Substitutions in a minibinder against an Aquimarina DUF4348 protein

The target is a DUF4348 domain-containing protein from Aquimarina.

Target sequence: MKPAFIILVFLISSCQSGNTDLLEKNTYQIVSLLIDEFGTSLKFDHPQGEKKADLDTNSNPTIGINKVLKFTRERLNLSNKKEEKSYLKLLETFNTFREDINLDLKKIKVKEGYNLIFIDTTKTKQEQYNKYDRQLYLSRISFDKNYKKALTTISIKNGGYYLCLLNNIKGNWEIEKSEMLYIY

Starting binder sequence: SKKELEKELEDYKLEAREIKDKIFFLERLLKKLEKDGKDKELEKKIIKKIKKLNKELKEVYKKIKKIEKKL

Here is the predicted structure of the unmutated complex.
Amino acid sequence: MKPAFIILVFLISSCQSGNTDLLEKNTYQIVSLLIDEFGTSLKFDHPQGEKKADLDTNSNPTIGINKVLKFTRERLNLSNKKEEKSYLKLLETFNTFREDINLDLKKIKVKEGYNLIFIDTTKTKQEQYNKYDRQLYLSRISFDKNYKKALTTISIKNGGYYLCLLNNIKGNWEIEKSEMLYIY
Amino acid sequence: SKKELEKELEDYKLEAREIKDKIFFLERLLKKLEKDGKDKELEKKIIKKIKKLNKELKEVYKKIKKIEKKL
Repeated sequence: MKPAFIILVFLISSCQSGNTDLLEKNTYQIVSLLIDEFGTSLKFDHPQGEKKADLDTNSNPTIGINKVLKFTRERLNLSNKKEEKSYLKLLETFNTFREDINLDLKKIKVKEGYNLIFIDTTKTKQEQYNKYDRQLYLSRISFDKNYKKALTTISIKNGGYYLCLLNNIKGNWEIEKSEMLYIY
Repeated sequence: SKKELEKELEDYKLEAREIKDKIFFLERLLKKLEKDGKDKELEKKIIKKIKKLNKELKEVYKKIKKIEKKL
């Protein structure tokens, strides 16, 4: 019997979990931040005379999100050359992603007053329109190696497409700058 | 057929609602930008987009009216 072999297996598992936890923690902090920031900007954007069918006016607004962080096949470019070099490197990393990352709704913390669900793309356009008060489409997130800066995009259905530059201040992510790249 | 026209009507009605949502979003954004006064180029782009969306909305309403007459 080799007890040293058993100890090594446990150490490997702990190390892998620690690295995954750090990436996951920062990812879900940013996902939660983006939903709060861009979800509330559209809370009452619909024309007052048009209500979505089957919505209960006494219920919290429903925010639909895509079930994955999508990679972007088309290359993004910054037109403003004044950006810090660190964000330009993050944009290069962002443009190299070629795989989506699954989201777990249970790990997303939204502020009080929202019902967060995945967008069901198997439903008709009318059914989707009626089910969600807002539809947000999240993308892959590029991080620097120290988790101090991040770059991502977010799309608001029938609104805009935003590039977000984020910084981490003492373990708390914030949006340093957002730029609308496209109007829908 | 009547069933096909009713489906086409509902599709155009949805398109109209989505165009109105876009206009509402842009009008609120324009108000915020005008108050801040910091990005006049974006203000101009938004004004142009709102005008274009209003034209599209009128065309969708014309299609809705035509289908409603057939029903």

All structures and all changes in binding are computed predictions, and none has been confirmed by measurement.

In step 1, owing to Arg17→Trp and Asp21→Glu in the binder's first helix, the complex is predicted to weaken. The indole at position 17 stays against the target's Tyr129 but trades Glu50 for His46 and Gln48. The longer acid at position 21 gives up hydrogen bonds to the target's His46 and Tyr129 for one to Asn158. Either change could be responsible, and the starting design is retained.

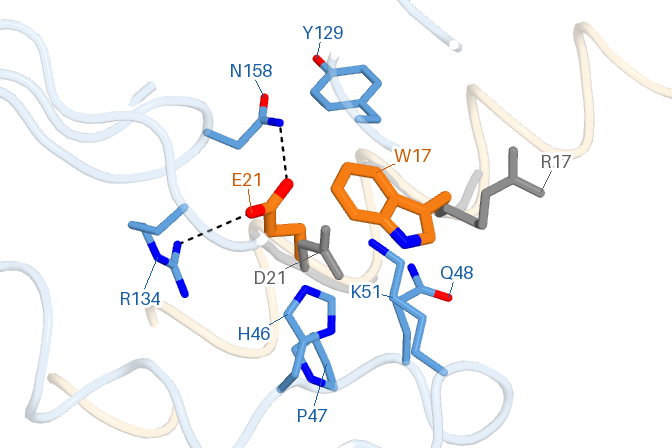
Arg17→Trp and Asp21→Glu near target His46, Gln48, Tyr129 and Asn158, with old side chains in gray, new ones in orange and target residues in blue. Throughout, dashed lines are the polar contacts of just the one model drawn; only those that persist from model to model count as bonds in the text.

For the Glu10→Arg variant of step 2, the predicted affinity declines sharply. Both side chains only graze the target's Gln126 from the first helix. Farther along, binder Arg17 loses its packing against target Glu50, as does binder Asp21 against target Tyr129. The charge reversal may matter, but the local contacts do not explain so large a decline. Glu10 stays.

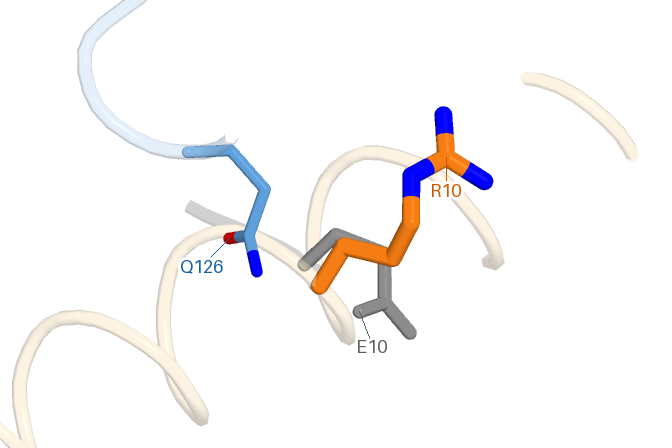
Glu10→Arg beside target Gln126.

Step 3 sets Glu18→Trp and Lys22→Glu against the best design so far, and the predicted binding advantage lies heavily with the latter. In the first helix, Glu18 rests on the target's Tyr129 and Asn158, and Lys22 on its Asn158 and Tyr184. The variant cannot be placed reliably on the target and is dropped. Added bulk or reversed charge may disturb the fit around target Asn158.

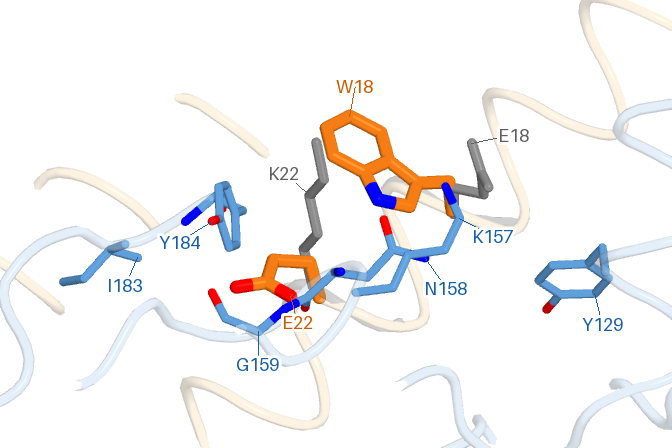
Glu18→Trp and Lys22→Glu, overlaid on the earlier design's pose, near target Tyr129, Asn158 and Tyr184.

What Phe24→Leu and Leu26→Glu produce in step 4 is much weaker predicted binding. The original first-helix residues lie against the target's Asp45 and Ile183, respectively, and the variant's contacts are uncertain. A carboxylate is plausibly a poor partner for isoleucine, although the loss of the ring at position 24 may also count. Neither substitution is kept.

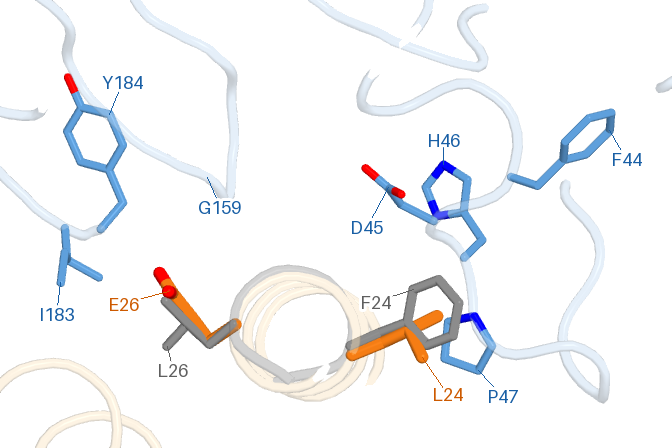
Phe24→Leu and Leu26→Glu, overlaid on the earlier design's pose, near target Asp45, Pro47 and Ile183.

In step 5, owing to Glu10→Thr and Lys22→Phe, the modelled complex weakens greatly. Binder Glu10 is peripheral, whereas Lys22 lies along the target's Asn158 and Tyr184, where a rigid ring may fit less well than a flexible chain. The variant has no dependable orientation on the target, so the cause remains open, and the pair is discarded.

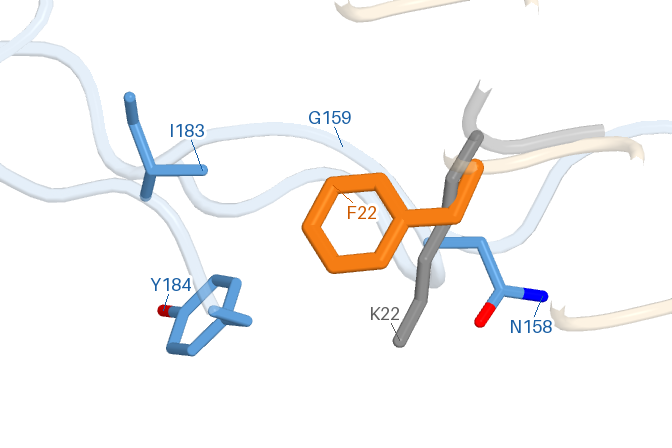
Lys22→Phe near target Asn158, Gly159, Ile183 and Tyr184.

For the Glu59→Lys variant of step 6, the computed affinity holds roughly steady. Neither side chain at this second-helix position makes lasting contact with the target, which probably explains why the charge reversal is tolerated. A hydrogen bond appears between binder Arg17 and target Gln126 without evident benefit, and the substitution is not carried forward.

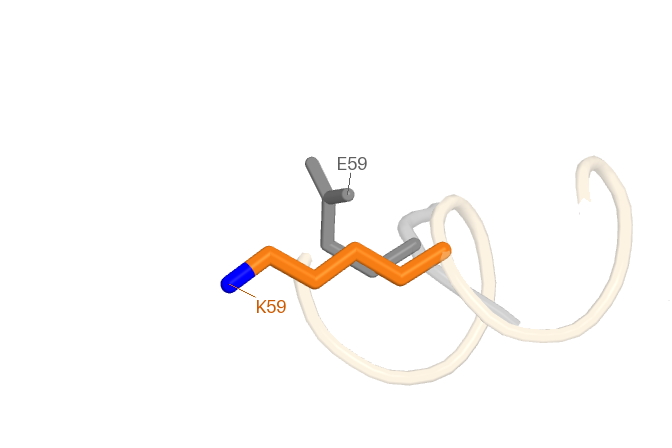
Glu59→Lys, with no target residue near enough to be drawn.

Step 7 compares Leu14→Pro and Glu18→Asp with the best design so far, which keeps the advantage in predicted binding. Pro14 touches the same target residues as leucine: Lys125, Gln126 and Tyr129. Asp18 adds a salt bridge to the target's Lys125 and hydrogen bonds to its Tyr129 and Asn158. However, binder Asp21 loses its hydrogen bond to target His46, and binder Phe25 leaves target Leu42 while gaining Gly160. Proline lacks the amide hydrogen that a helix relies on, so strain in the first helix may outweigh the new polar contacts. Both substitutions are set aside.

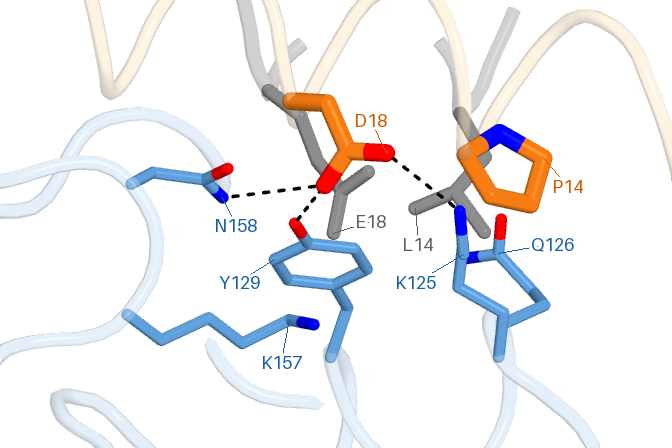
Leu14→Pro and Glu18→Asp near target Lys125, Gln126, Tyr129 and Asn158.

What Phe25→Val and Leu26→Phe produce in step 8 is far weaker modelled binding. These first-helix positions cover a largely nonpolar patch, with Phe25 on the target's Leu42, Gly159 and Met180, and Leu26 on its Ile183. Valine may be too short to replace the ring, and phenylalanine may crowd the neighboring site. No trustworthy placement of the variant emerges to test either idea, and it is not kept.

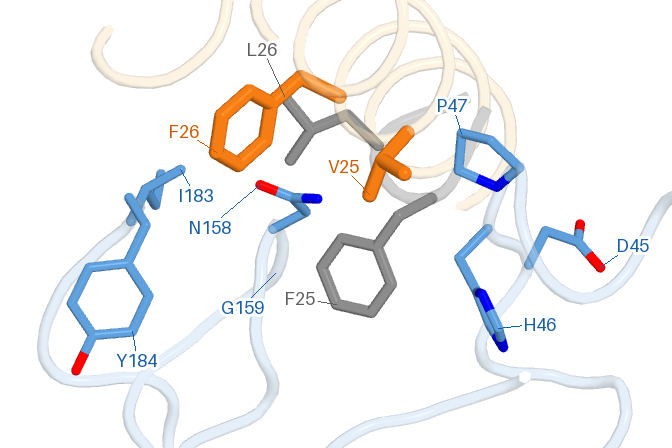
Phe25→Val and Leu26→Phe near target Asn158, Gly159, Ile183 and Tyr184.

In step 9, owing to Glu10→Met and Asp21→Glu, the complex is expected to weaken. Met10 makes fuller contact with target Gln126, but Glu21 again exchanges the hydrogen bonds to target His46 and Tyr129 for one to Asn158. Binder Arg17 and Glu18 gain polar contacts, while binder Leu14 loses its packing against target Lys125 and Tyr129. The resemblance to step 1 suggests that the shorter acid fits position 21 better, although neither step isolates it. The starting design stands.

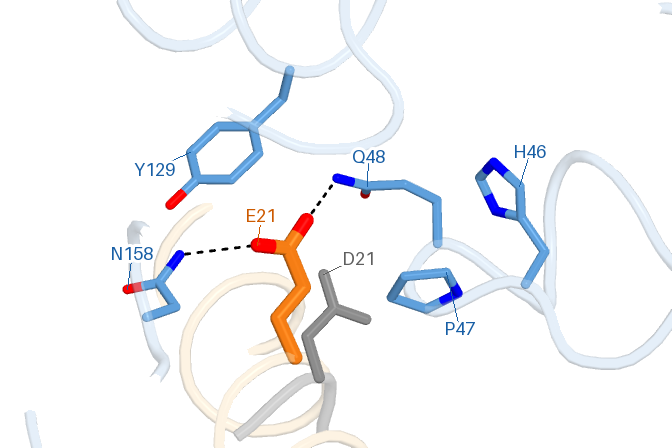
Asp21→Glu near target His46, Tyr129 and Asn158.

For the variant with Glu18→Phe and Asp21→Leu in step 10, the predicted affinity falls steeply. Both original acids touch target Tyr129, and leucine cannot reproduce the hydrogen bonds that Asp21 makes to that residue and to target His46. This polar patch probably suits two hydrophobic side chains poorly, although their contacts cannot be assigned with confidence. The pair is dropped.

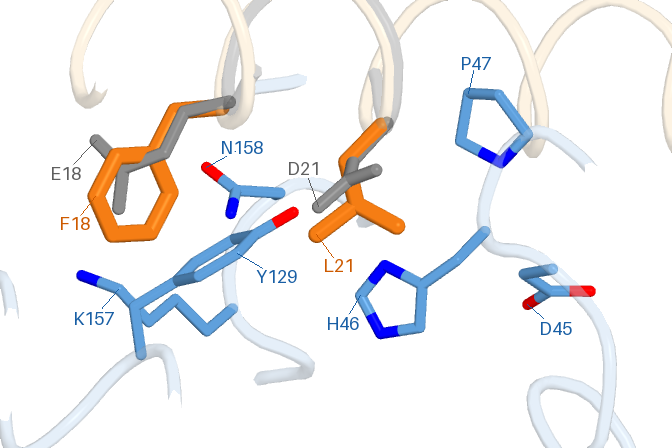
Glu18→Phe and Asp21→Leu, overlaid on the earlier design's pose, near target His46, Tyr129 and Asn158.

Step 11 weighs Asp11→Gln and Phe25→Met against the best design so far, and predicted binding favors the latter by a wide margin. In the first helix, Asp11 forms a hydrogen bond with target Gln126, and Phe25 presents a flat ring to the patch around target Leu42. A flexible methionine may fill that space less well, but the variant's position is unresolved and the two effects cannot be separated. Neither substitution is retained.

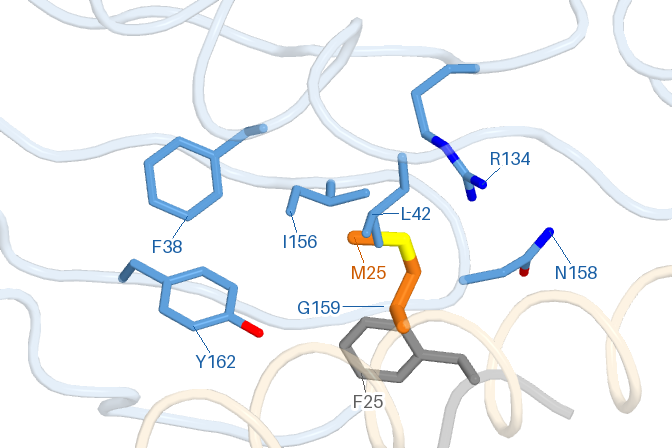
Phe25→Met near target Leu42, Ile156, Gly159 and Tyr162.

What Phe25→Trp produces in step 12 is much weaker computed binding. This substitution alone leaves the binder without a well-defined position on the target. The double ring is probably too large or differently shaped for the space by target Leu42, Gly159 and Met180, so aromatic character appears insufficient by itself. The variant is discarded.

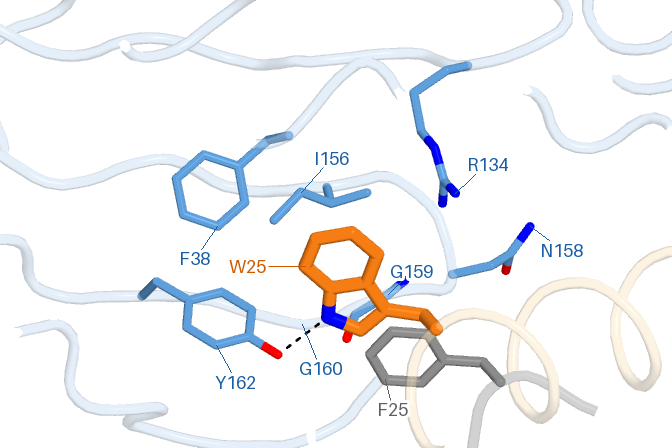
Phe25→Trp near target Phe38, Ile156, Gly159 and Tyr162.

In step 13, owing to Phe25→Tyr, the complex is predicted to strengthen. The ring stays against the target's Leu42 and Gly159, touches Ile156 in place of Met180, and gains a hydrogen bond to Tyr162. Elsewhere, binder Arg17 gains a hydrogen bond to target Gln126, and binder Asp21 loses its bond to target His46. Unlike valine, methionine or tryptophan, tyrosine preserves the shape of the original ring, and its hydroxyl probably helps by reaching a polar partner beside the nonpolar patch. This variant becomes the best design so far.

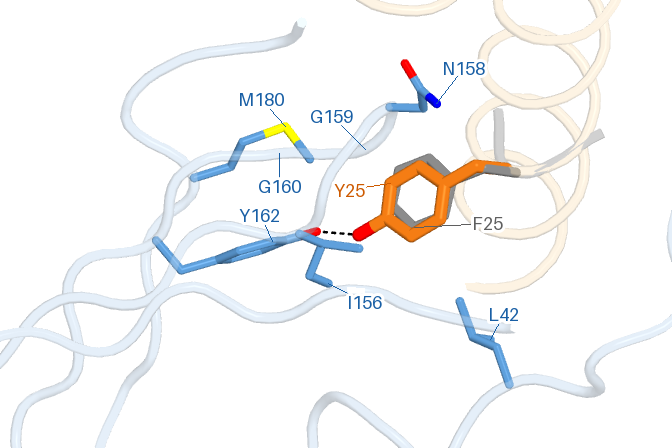
Phe25→Tyr near target Leu42, Ile156, Gly159, Tyr162 and Met180.

For the Phe24→Ser variant of step 14, made on the Tyr25 design, the modelled affinity declines. Phe24 here lies against the target's Asp45 and Pro47, and serine replaces that packing with a hydrogen bond to Asp45. The broad ring seems to be worth more than a small polar contact that must compete with water, a reading also consistent with step 4. Phe24 stays.

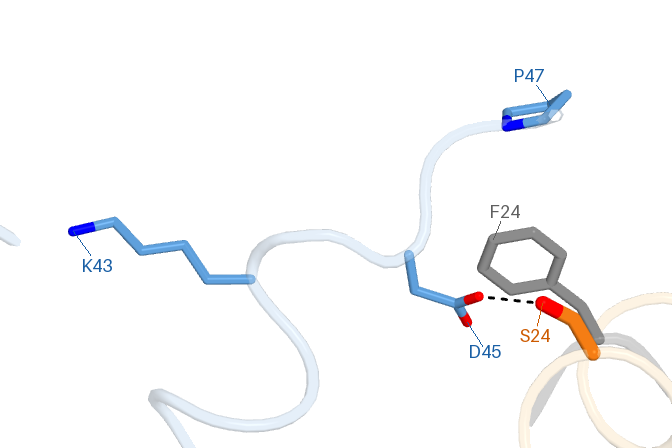
Phe24→Ser near target Lys43, Asp45 and Pro47.

Step 15 sets Lys49→Arg and Asn54→Lys against the best design so far, and the predicted binding advantage goes to the variant. Both positions are in the second helix. Arg49 keeps the contact with target Ile183 and adds a hydrogen bond to the backbone of target Tyr184, while position 54 has no persistent contact before or after. The reach and extra donors of arginine offer the likelier explanation, but its effect is not isolated. Both substitutions are carried forward.

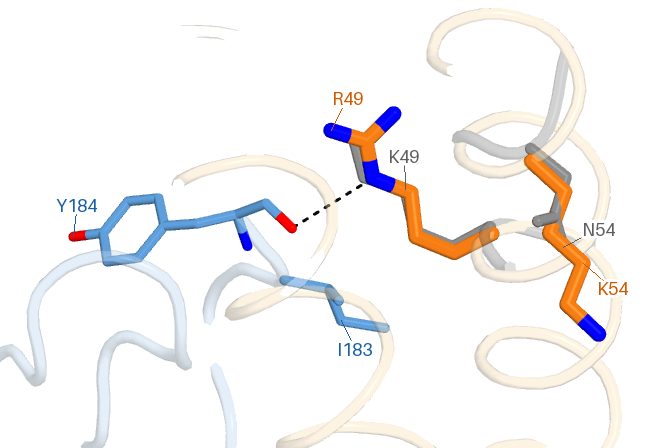
Lys49→Arg and Asn54→Lys, shown with target Ile183 and Tyr184.

What Arg28→Gln and Ile46→Val produce in step 16 is essentially unaltered predicted binding. Arg28, in the first helix, touches the target's Leu42 and Lys43 and forms a hydrogen bond to the Lys43 backbone, whereas glutamine keeps only the Leu42 contact. In the second helix, both side chains at position 46 merely brush target Ile183. The contacts with target Lys43 thus appear dispensable, but the pair brings no gain and is not adopted.

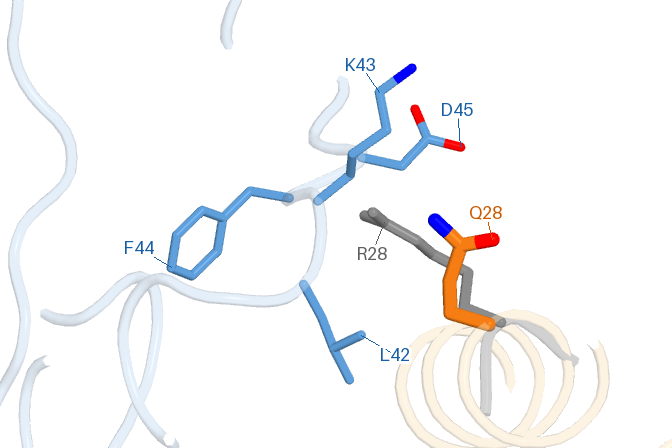
Arg28→Gln near target Leu42, Lys43, Phe44 and Asp45.

In step 17, owing to Lys45→Met, the modelled complex weakens. Lys45 in the second helix makes only glancing contact with target Ile183, and methionine makes none that persists. Hydrogen bonds from binder Arg17 to target Gln126 and from binder Arg28 to the target's Lys43 backbone also disappear. The effect may be indirect, since the local contacts explain little. Lys45 is retained.

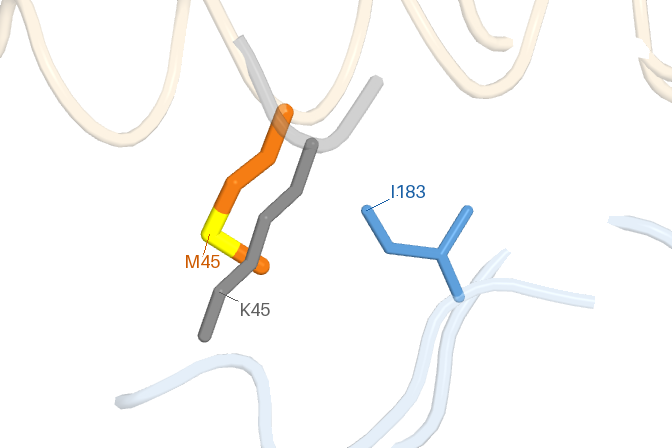
Lys45→Met beside target Ile183.

The best design overall is that of step 15, which carries Phe25→Tyr, Lys49→Arg and Asn54→Lys. It is predicted to bind more tightly than the starting design, and its interface is modelled with confidence.

Final binder sequence: SKKELEKELEDYKLEAREIKDKIFYLERLLKKLEKDGKDKELEKKIIKRIKKLKKELKEVYKKIKKIEKKL

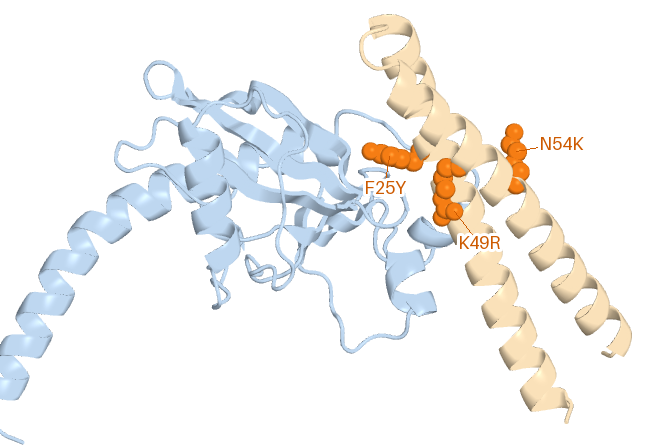
The whole final complex, with the target in pale blue, the binder in pale orange and the side chains that differ from the start as orange spheres.

The predictions favor a binder whose first helix carries most of the interface. The clearest preference is for tyrosine at position 25, with its ring against the target's Leu42, Ile156 and Gly159 and a hydrogen bond to Tyr162. Around it, the favored design keeps a ring at position 24 by target Asp45, and leucines at 26 and 29 against target Ile183 and Met180. Binder Leu14, Arg17, Glu18 and the short acid Asp21 gather around target Tyr129, and binder Lys22 lies along target Asn158 and Tyr184, although the evidence for these five comes from paired substitutions. In the second helix, the predictions favor keeping Lys45 and pairing Lys54 with an Arg49 that reaches the target's Tyr184 backbone.

The predictions argue against tryptophan at binder position 25, serine at 24 and arginine at 10. With less certainty, they also disfavor nonaromatic residues at 25, a charge at 26, proline at 14, a longer acid at 21 and hydrophobic replacements at 18, 21 or 22. Added hydrogen bonds do not by themselves improve predicted binding, and they appear most useful where the side chain that makes them also preserves its packing.